User: A lysine sits in one helix of the binding site on this target, a helix-turn-helix domain-containing protein from Alcaligenes. How does an antibody Fv engage it and its neighbours?

Target: MFTFGQRLKEERERIGLSQADFGALAGVSKVSQINYEKDVRSPDAKYLCALHENKIDTCYLLSGIRAANGPTIADELAGLSDAWEAVDWALAEAKKTLPPEKKRKAAEALYMAVKHGEGEAKPLARLMSKAA

Starting Fv: VH: EVQLQESGPSLVKPSQTLSLTCSVTGDPSSSDLWSWIRKFPGNKLEYMGYIYKSGNTYYHPSLKSRISITRDTSKNQHYLQLSSVTTEDTATYYCANENFDYWGEGTLVTVSA VL: DIVLTQSPATLSVTPGDSVSLSCRASQSVYRELHWYQQKSHESPRLLIKYATELMSGIPSRFSGSGSGTDFTLSINSVETEDFGMYFCQQLTLLPLTFGGGTKLEIK

Predicted starting complex, target first:
């Protein structure tokens, strides 16, 4: 796993700025920028806020997860829609019905389970219908 | 090893532009960044700004509206321009390399009517 | 801006005395502090980089210590050539800043 300093260097080089110029975006000297990239010491929140204001991916710097790898609104809508469809499918297979409110709660629970890697929508929905 | 030398007029009238040259000899490729510093009467030192080899500059916020640092890489020279000077700009002006281990001899600039 | 406060403003000593000059920063500069000597009609001379690293050609009677906000330049057995101004400089935040200086003079 890359360290904070390694991710910082990677982002700076991807943008094509020198250590002096990148550091100046956040009001720090070249010396400070070098020390951050070598993990000699950590920057403060003021530095990170300045990078964010200059459109640097601070989420990636802090977490190692790039914002572009996160789900889009379209992906989240598709996932929730699949969960609703799977609940309806499982209810029809079991010849059961649920009031709208309970169906919503079941779809939300199923969406979260799939999102957390606990299984796929239809198999989990079938399992949930058996427990009920 | 690098040598630096400031040059330019020693007397400038108020409201004019102060223009100085820093000439670099020896091994100018040993530094990527060149700084301007001035020393006021009373021994107060002020960092004015730098020019990086890319041409990018940094300026002290209090000077940003009046200062320009430029270069001519073919001559190994860096230039300081400070516009709209007042008597408060009277100082000895220095250029230095990025590690501050080499400084020019300094040039006194007096701003007086 | 990081303010560097040097004390005392003036230090009068006899050659052979040992002295300590103080530099205090308004916030941590870690070890990113330089010390300079400036004699009359000369440019600043870098003595110590990064708080403790003695520059080549500087006599061993000079030493630096400290980190964070409190820094000291020490001269063991001051010699007549040591009289002049001493400045500290922080290299952590832009703009880089200097202390107000300590004048070391003969008593």
């Amino acid at each position: 796993m890359f360290t904070f300093g390694q991710r910082l260097k990677e982002e700076r080089e991807r943008i094509g700025l020198s250590q002096a110029d990148f550091g100046a975006l956040a009001g720090v000297s070249k010396v400070s920028q070098i020390n951050y990239e070598k993990d000699v010491r950590s920057p403060d929140a003021k530095y990170l806020c300045a990078l964010h204001e200059n459109k640097i991916d601070t989420c990636y710097l802090l977490s190692g997860i790039r914002a572009a790898n996160g789900p889009t609104i379209a992906d989240e809508l598709a996932g929730l829609s699949d969960a609703w469809e799977a609940v309806d499918w499982a209810l029809a297979e079991a010849k059961k019905t649920l009031p709208p409110e309970k169906k919503r709660k079941a779809a939300e629970a199923l969406y979260m389970a799939v999102k957390h890697g606990e299984g796929e929508a239809k198999p989990l929905a079938r399992l949930m219908s058996k427990a009920a | 090893e690098v040598q630096l030398q400031e040059s330019g007029p020693s007397l400038v009238k108020p409201s004019q532009t102060l223009s100085l040259t820093c000439s670099v000899t020896g091994d100018p490729s040993s530094s990527d960044l060149w700084s301007w510093i001035r020393k006021f009467p009373g021994n107060k030192l002020e960092y004015m700004g730098y020019i990086y080899k890319s041409g990018n500059t940094y300026y002290h916020p209090s000077l940003k509206s009046r200062i320009s640092i430029t270069r001519d890489t073919s001559k190994n020279q860096h230039y300081l321009q400070l516009s709209s000077v007042t008597t408060e700009d009277t100082a000895t002006y220095y250029c230095a390399n990025e590690n501050f281990d080499y400084w020019g001899e300094g040039t006194l600039v007096t701003v007086s009517a | 801006d990081i303010v560097l406060t040097q004390s005392p403003a003036t230090l009068s000593v006899t050659p052979g005395d040992s002295v300590s000059l103080s530099c205090r920063a308004s916030q941590s500069v870690y070890r990113e502090l330089h010390w300079y000597q400036q004699k009359s009609h000369e440019s600043p001379r870098l003595l110590i980089k990064y708080a403790t690293e003695l520059m080549s050609g500087i006599p061993s009677r000079f030493s630096g210590s400290g980190s964070g906000t409190d820094f000291t330049l020490s001269i063991n057995s001051v010699e007549t050539e040591d009289f002049g101004m001493y400045f500290c400089q922080q290299l952590t935040l832009l703009p880089l800043t200097f202390g107000g200086g300590t004048k070391l003079e003969i008593k």

Model: All structures and binding effects here come from computation, and none is measured. Numbering is sequential along each chain, with H: for heavy, L: for light and no prefix for the target.

The lysine, K30, forms a salt bridge with H:E98. CDR-H2 meets S18, A20 and D21, CDR-L3 follows the G27–S29 loop, and CDR-L1 reaches V31, N35 and R41. The starting Fv is our first reference.

User: What does L:E32T/L:L93H do?

Model: Predicted binding is much weaker. In the reference, L:E32 rests against V31, hydrogen-bonds to N35 and pairs with R41, while L:L93 covers V28. The mutant cannot be placed reliably. Short, neutral threonine cannot keep the salt bridge, a plausible cost, though histidine may contribute.

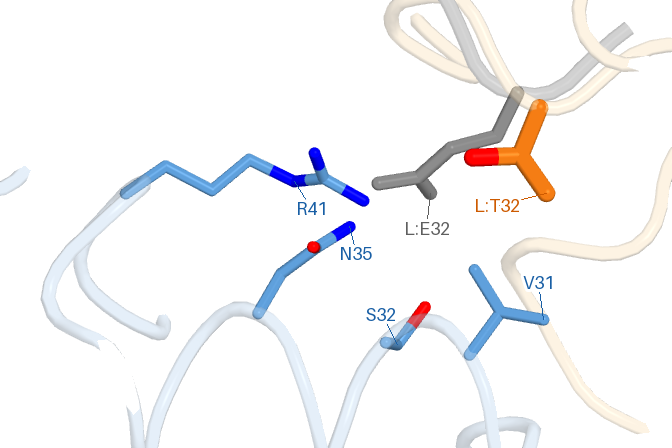
L:E32T near V31, N35 and R41, with the old side chain gray, the new one orange and target residues blue. Throughout, dashed lines are the polar contacts of just the one model drawn; the text counts only contacts that most of the models share.

User: And H:D32E/L:L93F?

Model: This mutant outperforms the reference in silico and replaces it. In CDR-H1, H:D32 has no lasting contact, whereas the longer glutamate reaches K30 for another salt bridge. Phenylalanine takes over the hydrophobic contact with V28, and L:L91 loses touch with V31. The new bridge is an attractive explanation, but the changes arrive together.

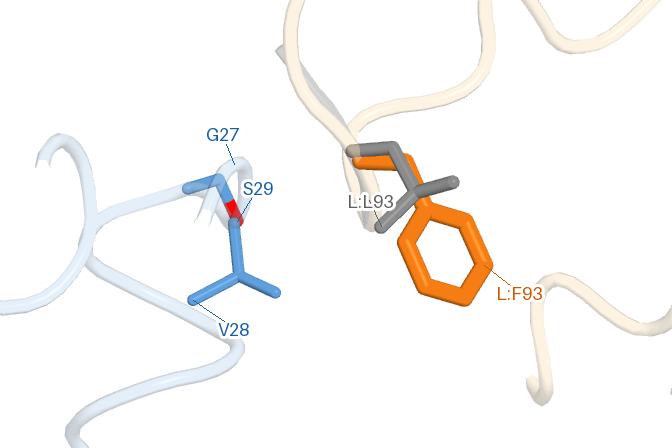
L:L93F beside G27, V28 and S29.

User: What about L:Y30G/L:L94S?

Model: The pair is expected to reduce affinity sharply. L:Y30 normally lies against R41. L:L94 nestles among A24, G27, V28 and S29, with a backbone hydrogen bond to G27. The mutant has no dependable pose, perhaps because both changes remove so much contact surface.

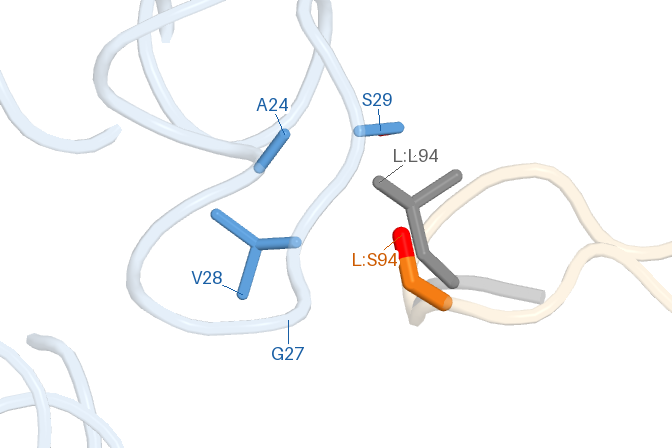
L:L94S overlaid on the reference pose, with A24, G27, V28 and S29.

User: How does H:Y52A/L:Y30R fare?

Model: Predicted binding is about the same, so the reference stays. Alanine gives up the tyrosine's contacts with S18 and A20 and only grazes D21. Possibly in compensation, H:E32 hydrogen-bonds to S18 and H:L33 settles against A20. The arginine still lies against R41 despite their like charges, as flat guanidinium groups can.

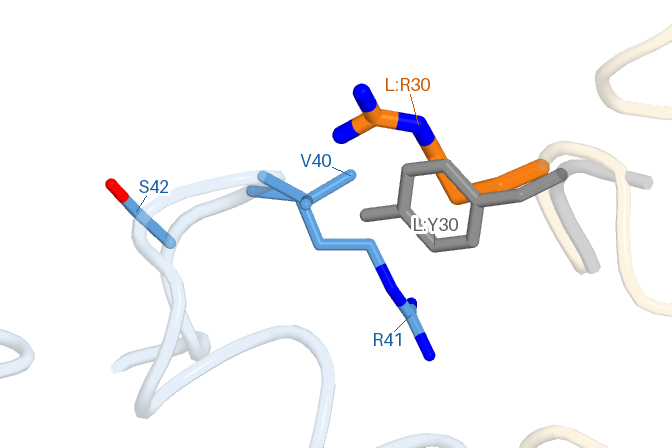
L:Y30R with V40, R41 and S42.

User: What happens with H:N56E/L:E32L?

Model: It is predicted to impair binding severely, and no trustworthy pose emerges. H:N56 touches and hydrogen-bonds to D21, which would probably repel a glutamate. Leucine at L:32 might suit V31 but cannot replace the polar bonds to N35 and R41. Either change could be responsible.

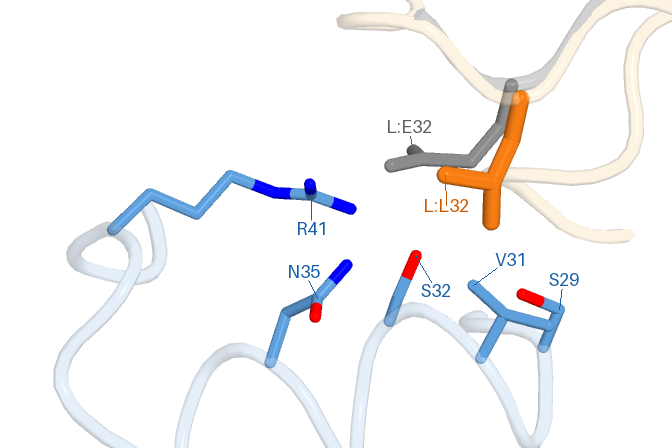
L:E32L overlaid on the reference pose, near V31, N35 and R41.

User: And H:E32K alone?

Model: The charge reversal is predicted to diminish binding greatly. The salt bridge to K30 disappears, and the lysine finds no steady partner. With aspartate making no lasting contact either, this position appears to favor both negative charge and reach.

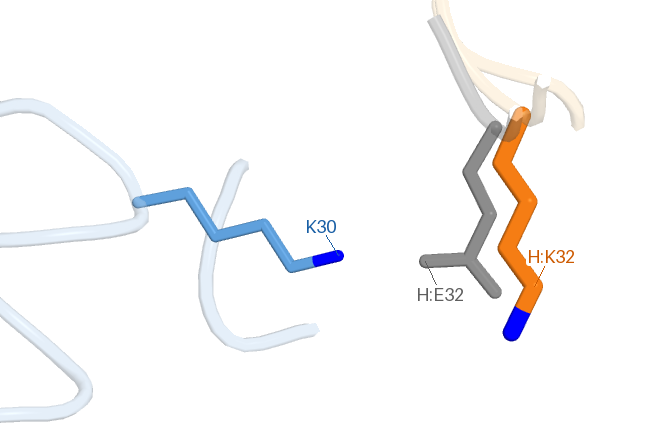
H:E32K with K30.

User: What does L:L91M do?

Model: Expected affinity is essentially unchanged, and the reference stands. Both residues hydrogen-bond to S29 through their backbone, which may explain why the side chains are interchangeable.

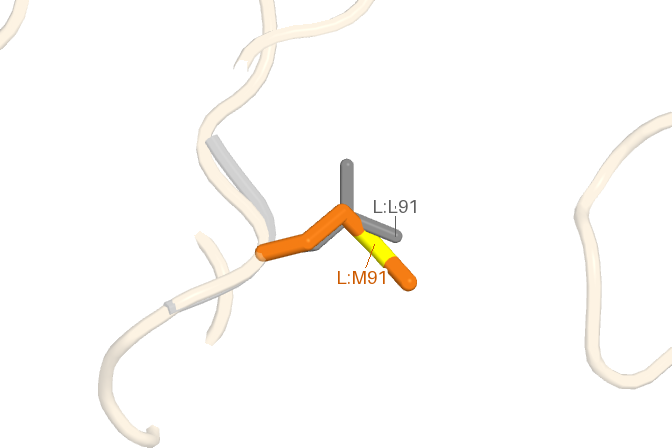
L:L91M, with no target residue close enough to be drawn.

User: How about L:L91I/L:L94Y?

Model: This mutant underperforms in silico. Isoleucine keeps the S29 bond and adds contact with V31. Tyrosine retains all of leucine's partners, including the backbone bond to G27. The contacts do not explain the decline.

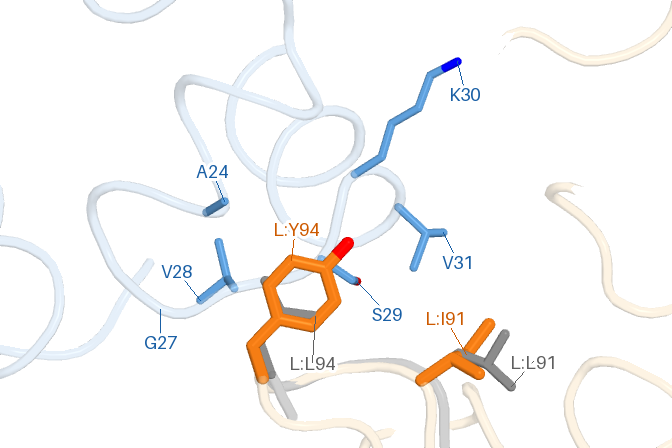
L:L91I/L:L94Y with A24 and G27 through V31.

User: And H:L33Y/L:L94F?

Model: Here predicted binding is far weaker. H:L33 only brushes A20, while tyrosine presses against it. H:Y52 loses its own A20 contact, and H:Y50 gains a hydrogen bond to D21. Phenylalanine keeps the contacts of L:L94. A ring may fit that spot less well than leucine, but neither aromatic change appears alone.

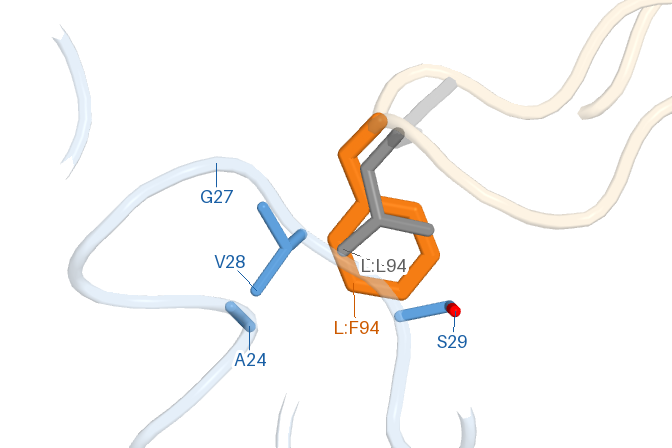
L:L94F with A24, G27, V28 and S29.

User: What about L:T92L?

Model: A large drop in affinity is expected. The backbone of L:T92 hydrogen-bonds to S29 and S32, and with leucine the pose becomes uncertain. Since those bonds do not use the side chain, its size or shape may be the problem.

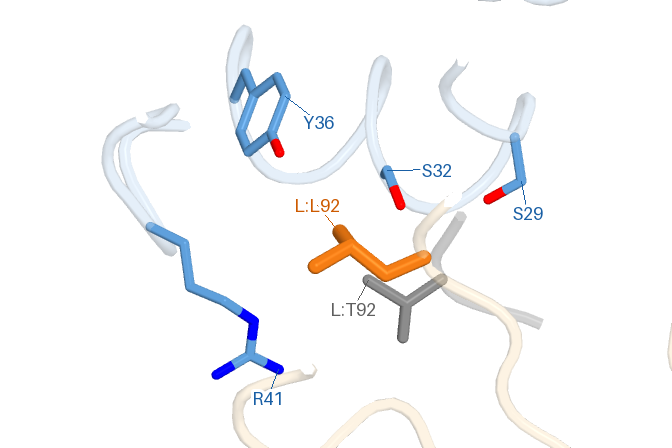
L:T92L near S29, S32, Y36 and R41.

User: How does L:Y30K compare?

Model: It underperforms badly in silico. The tyrosine against R41 is gone, and the complex has no reliable arrangement. Arginine is tolerated here alongside H:Y52A, so positive charge alone seems an insufficient explanation. Tyrosine and arginine both offer a flat face, which lysine and glycine lack.

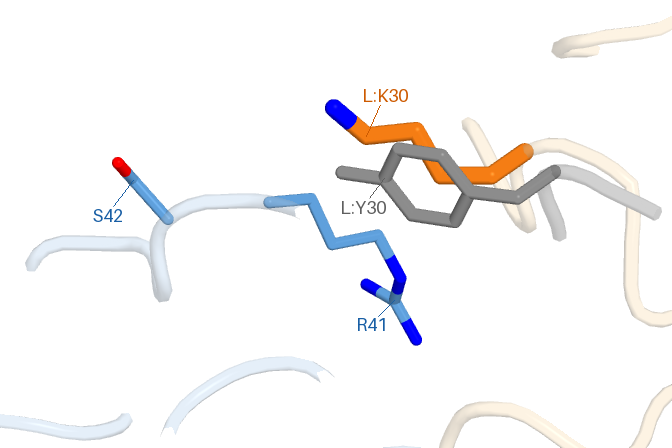
L:Y30K with R41 and S42.

User: And L:Y30N/L:E32W?

Model: Together they are predicted to impair binding heavily. The pose shifts, and both positions leave R41. Asparagine hydrogen-bonds to N54, while tryptophan trades V31 and N35 for I15, L17, L25, N54 and I56. L:T92 also loses a backbone bond to S29. The new hydrophobic patch apparently does not make up for the original network.

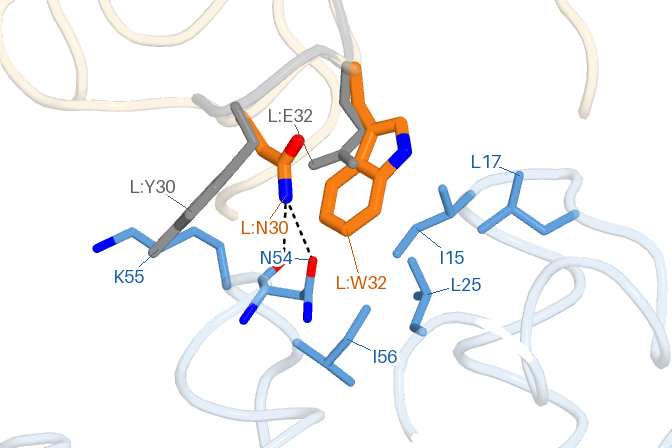
L:Y30N/L:E32W with I15, L17, L25, N54 and I56, the reference binder overlaid on the mutant's pose.

User: What does H:Y52H do?

Model: It is predicted to boost binding, and this mutant becomes the reference. Tyrosine lies against S18 and A20. Histidine keeps touching S18, adds a hydrogen bond to it and exchanges A20 for D21. A compact polar ring seems well suited to this serine and aspartate.

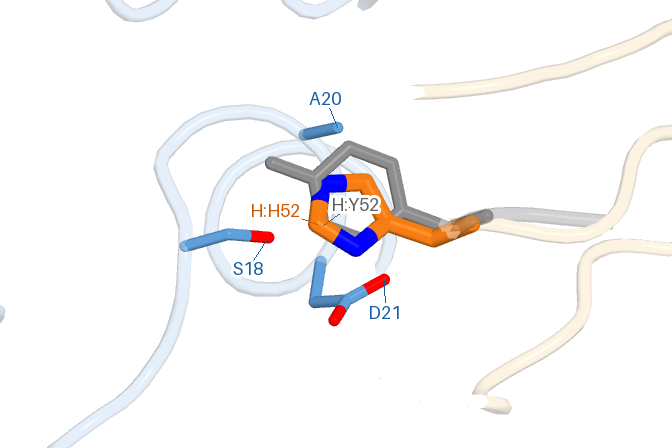
H:Y52H with S18, A20 and D21.

User: How does L:T92L fare on this reference?

Model: Predicted binding is again much weaker. This time the backbone bonds to S29 and S32 visibly survive, and leucine adds packing against V31 and S32. However, L:E32 loses its hydrogen bond to N35, and L:Y50 loses contact with V31. The larger side chain probably crowds its neighbours.

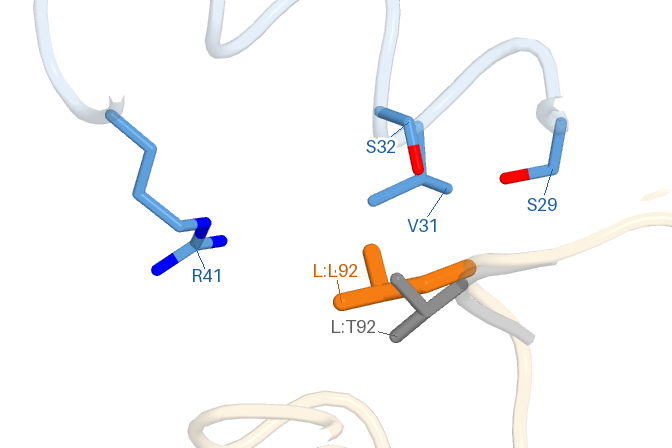
L:T92L with S29, V31, S32 and R41.

User: What about L:L94R/L:L96Y?

Model: These changes are expected to reduce affinity substantially, and the mutant's placement is unclear. Arginine brings charge to the largely nonpolar spot that L:L94 fills around A24 and V28. Tyrosine adds bulk where L:L96 just skims S29. Their effects cannot be separated.

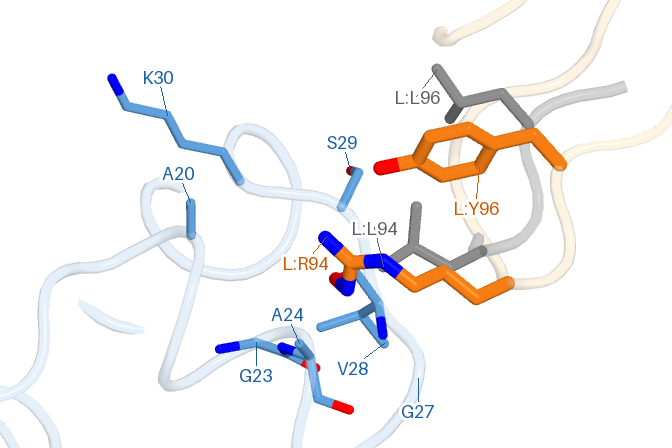
L:L94R/L:L96Y near A24 and G27 through K30.

User: And H:E98M/L:L96V?

Model: The mutant falls far below the reference in silico, with no convincing pose. Methionine cannot keep the CDR-H3 salt bridge to K30. That seems a likelier cause than shortening L:L96, whose contact with S29 is marginal, but neither change is isolated.

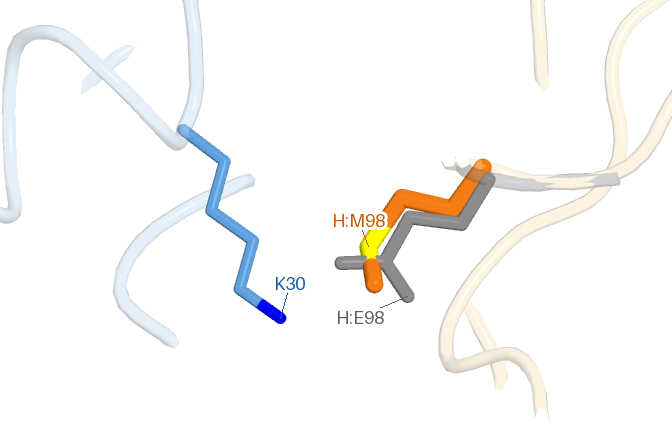
H:E98M overlaid on the reference pose, with K30.

User: Which design is best overall?

Model: The one carrying H:D32E/H:Y52H/L:L93F. Its predicted binding is much stronger than the starting Fv's, and its interface is modelled with confidence.

Final Fv: VH: EVQLQESGPSLVKPSQTLSLTCSVTGDPSSSELWSWIRKFPGNKLEYMGYIHKSGNTYYHPSLKSRISITRDTSKNQHYLQLSSVTTEDTATYYCANENFDYWGEGTLVTVSA VL: DIVLTQSPATLSVTPGDSVSLSCRASQSVYRELHWYQQKSHESPRLLIKYATELMSGIPSRFSGSGSGTDFTLSINSVETEDFGMYFCQQLTFLPLTFGGGTKLEIK

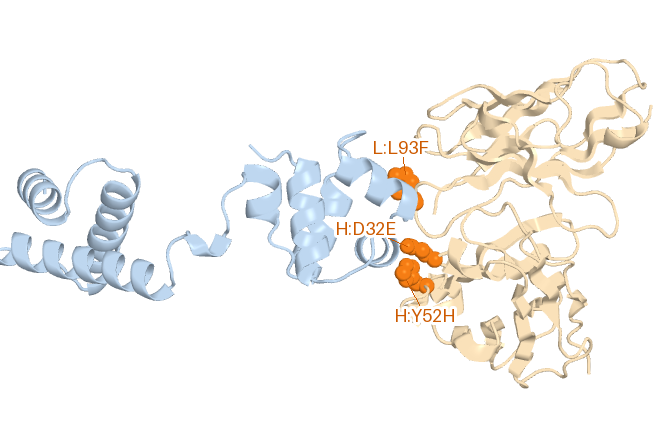
The final complex, with the target pale blue, the binder pale orange and side chains that differ from the start as orange spheres.

User: What does this target want from a binder?

Model: The predictions favor glutamates at H:32 and H:98 for K30, and another at L:32 for N35 and R41, beside a flat side chain such as L:Y30. Around S18, A20 and D21 they favor neutral hydrogen-bonding residues: H:Y50, H:H52, H:S54 and H:N56.

Along G27–S32, they favor backbone hydrogen bonds from L:91, L:92 and L:94, with a compact threonine at L:92, leucine or phenylalanine at L:93 and leucine at L:94. L:91 accepts methionine, and L:Y50 covers V31.

The clearest things to avoid are lysine at H:32 or L:30 and leucine at L:92. Paired changes also argue, less firmly, against removing the acids at H:98 and L:32, placing one at H:56, or making L:94 small, charged or aromatic. Added contacts alone do not ensure stronger predicted binding, especially when existing ones are lost.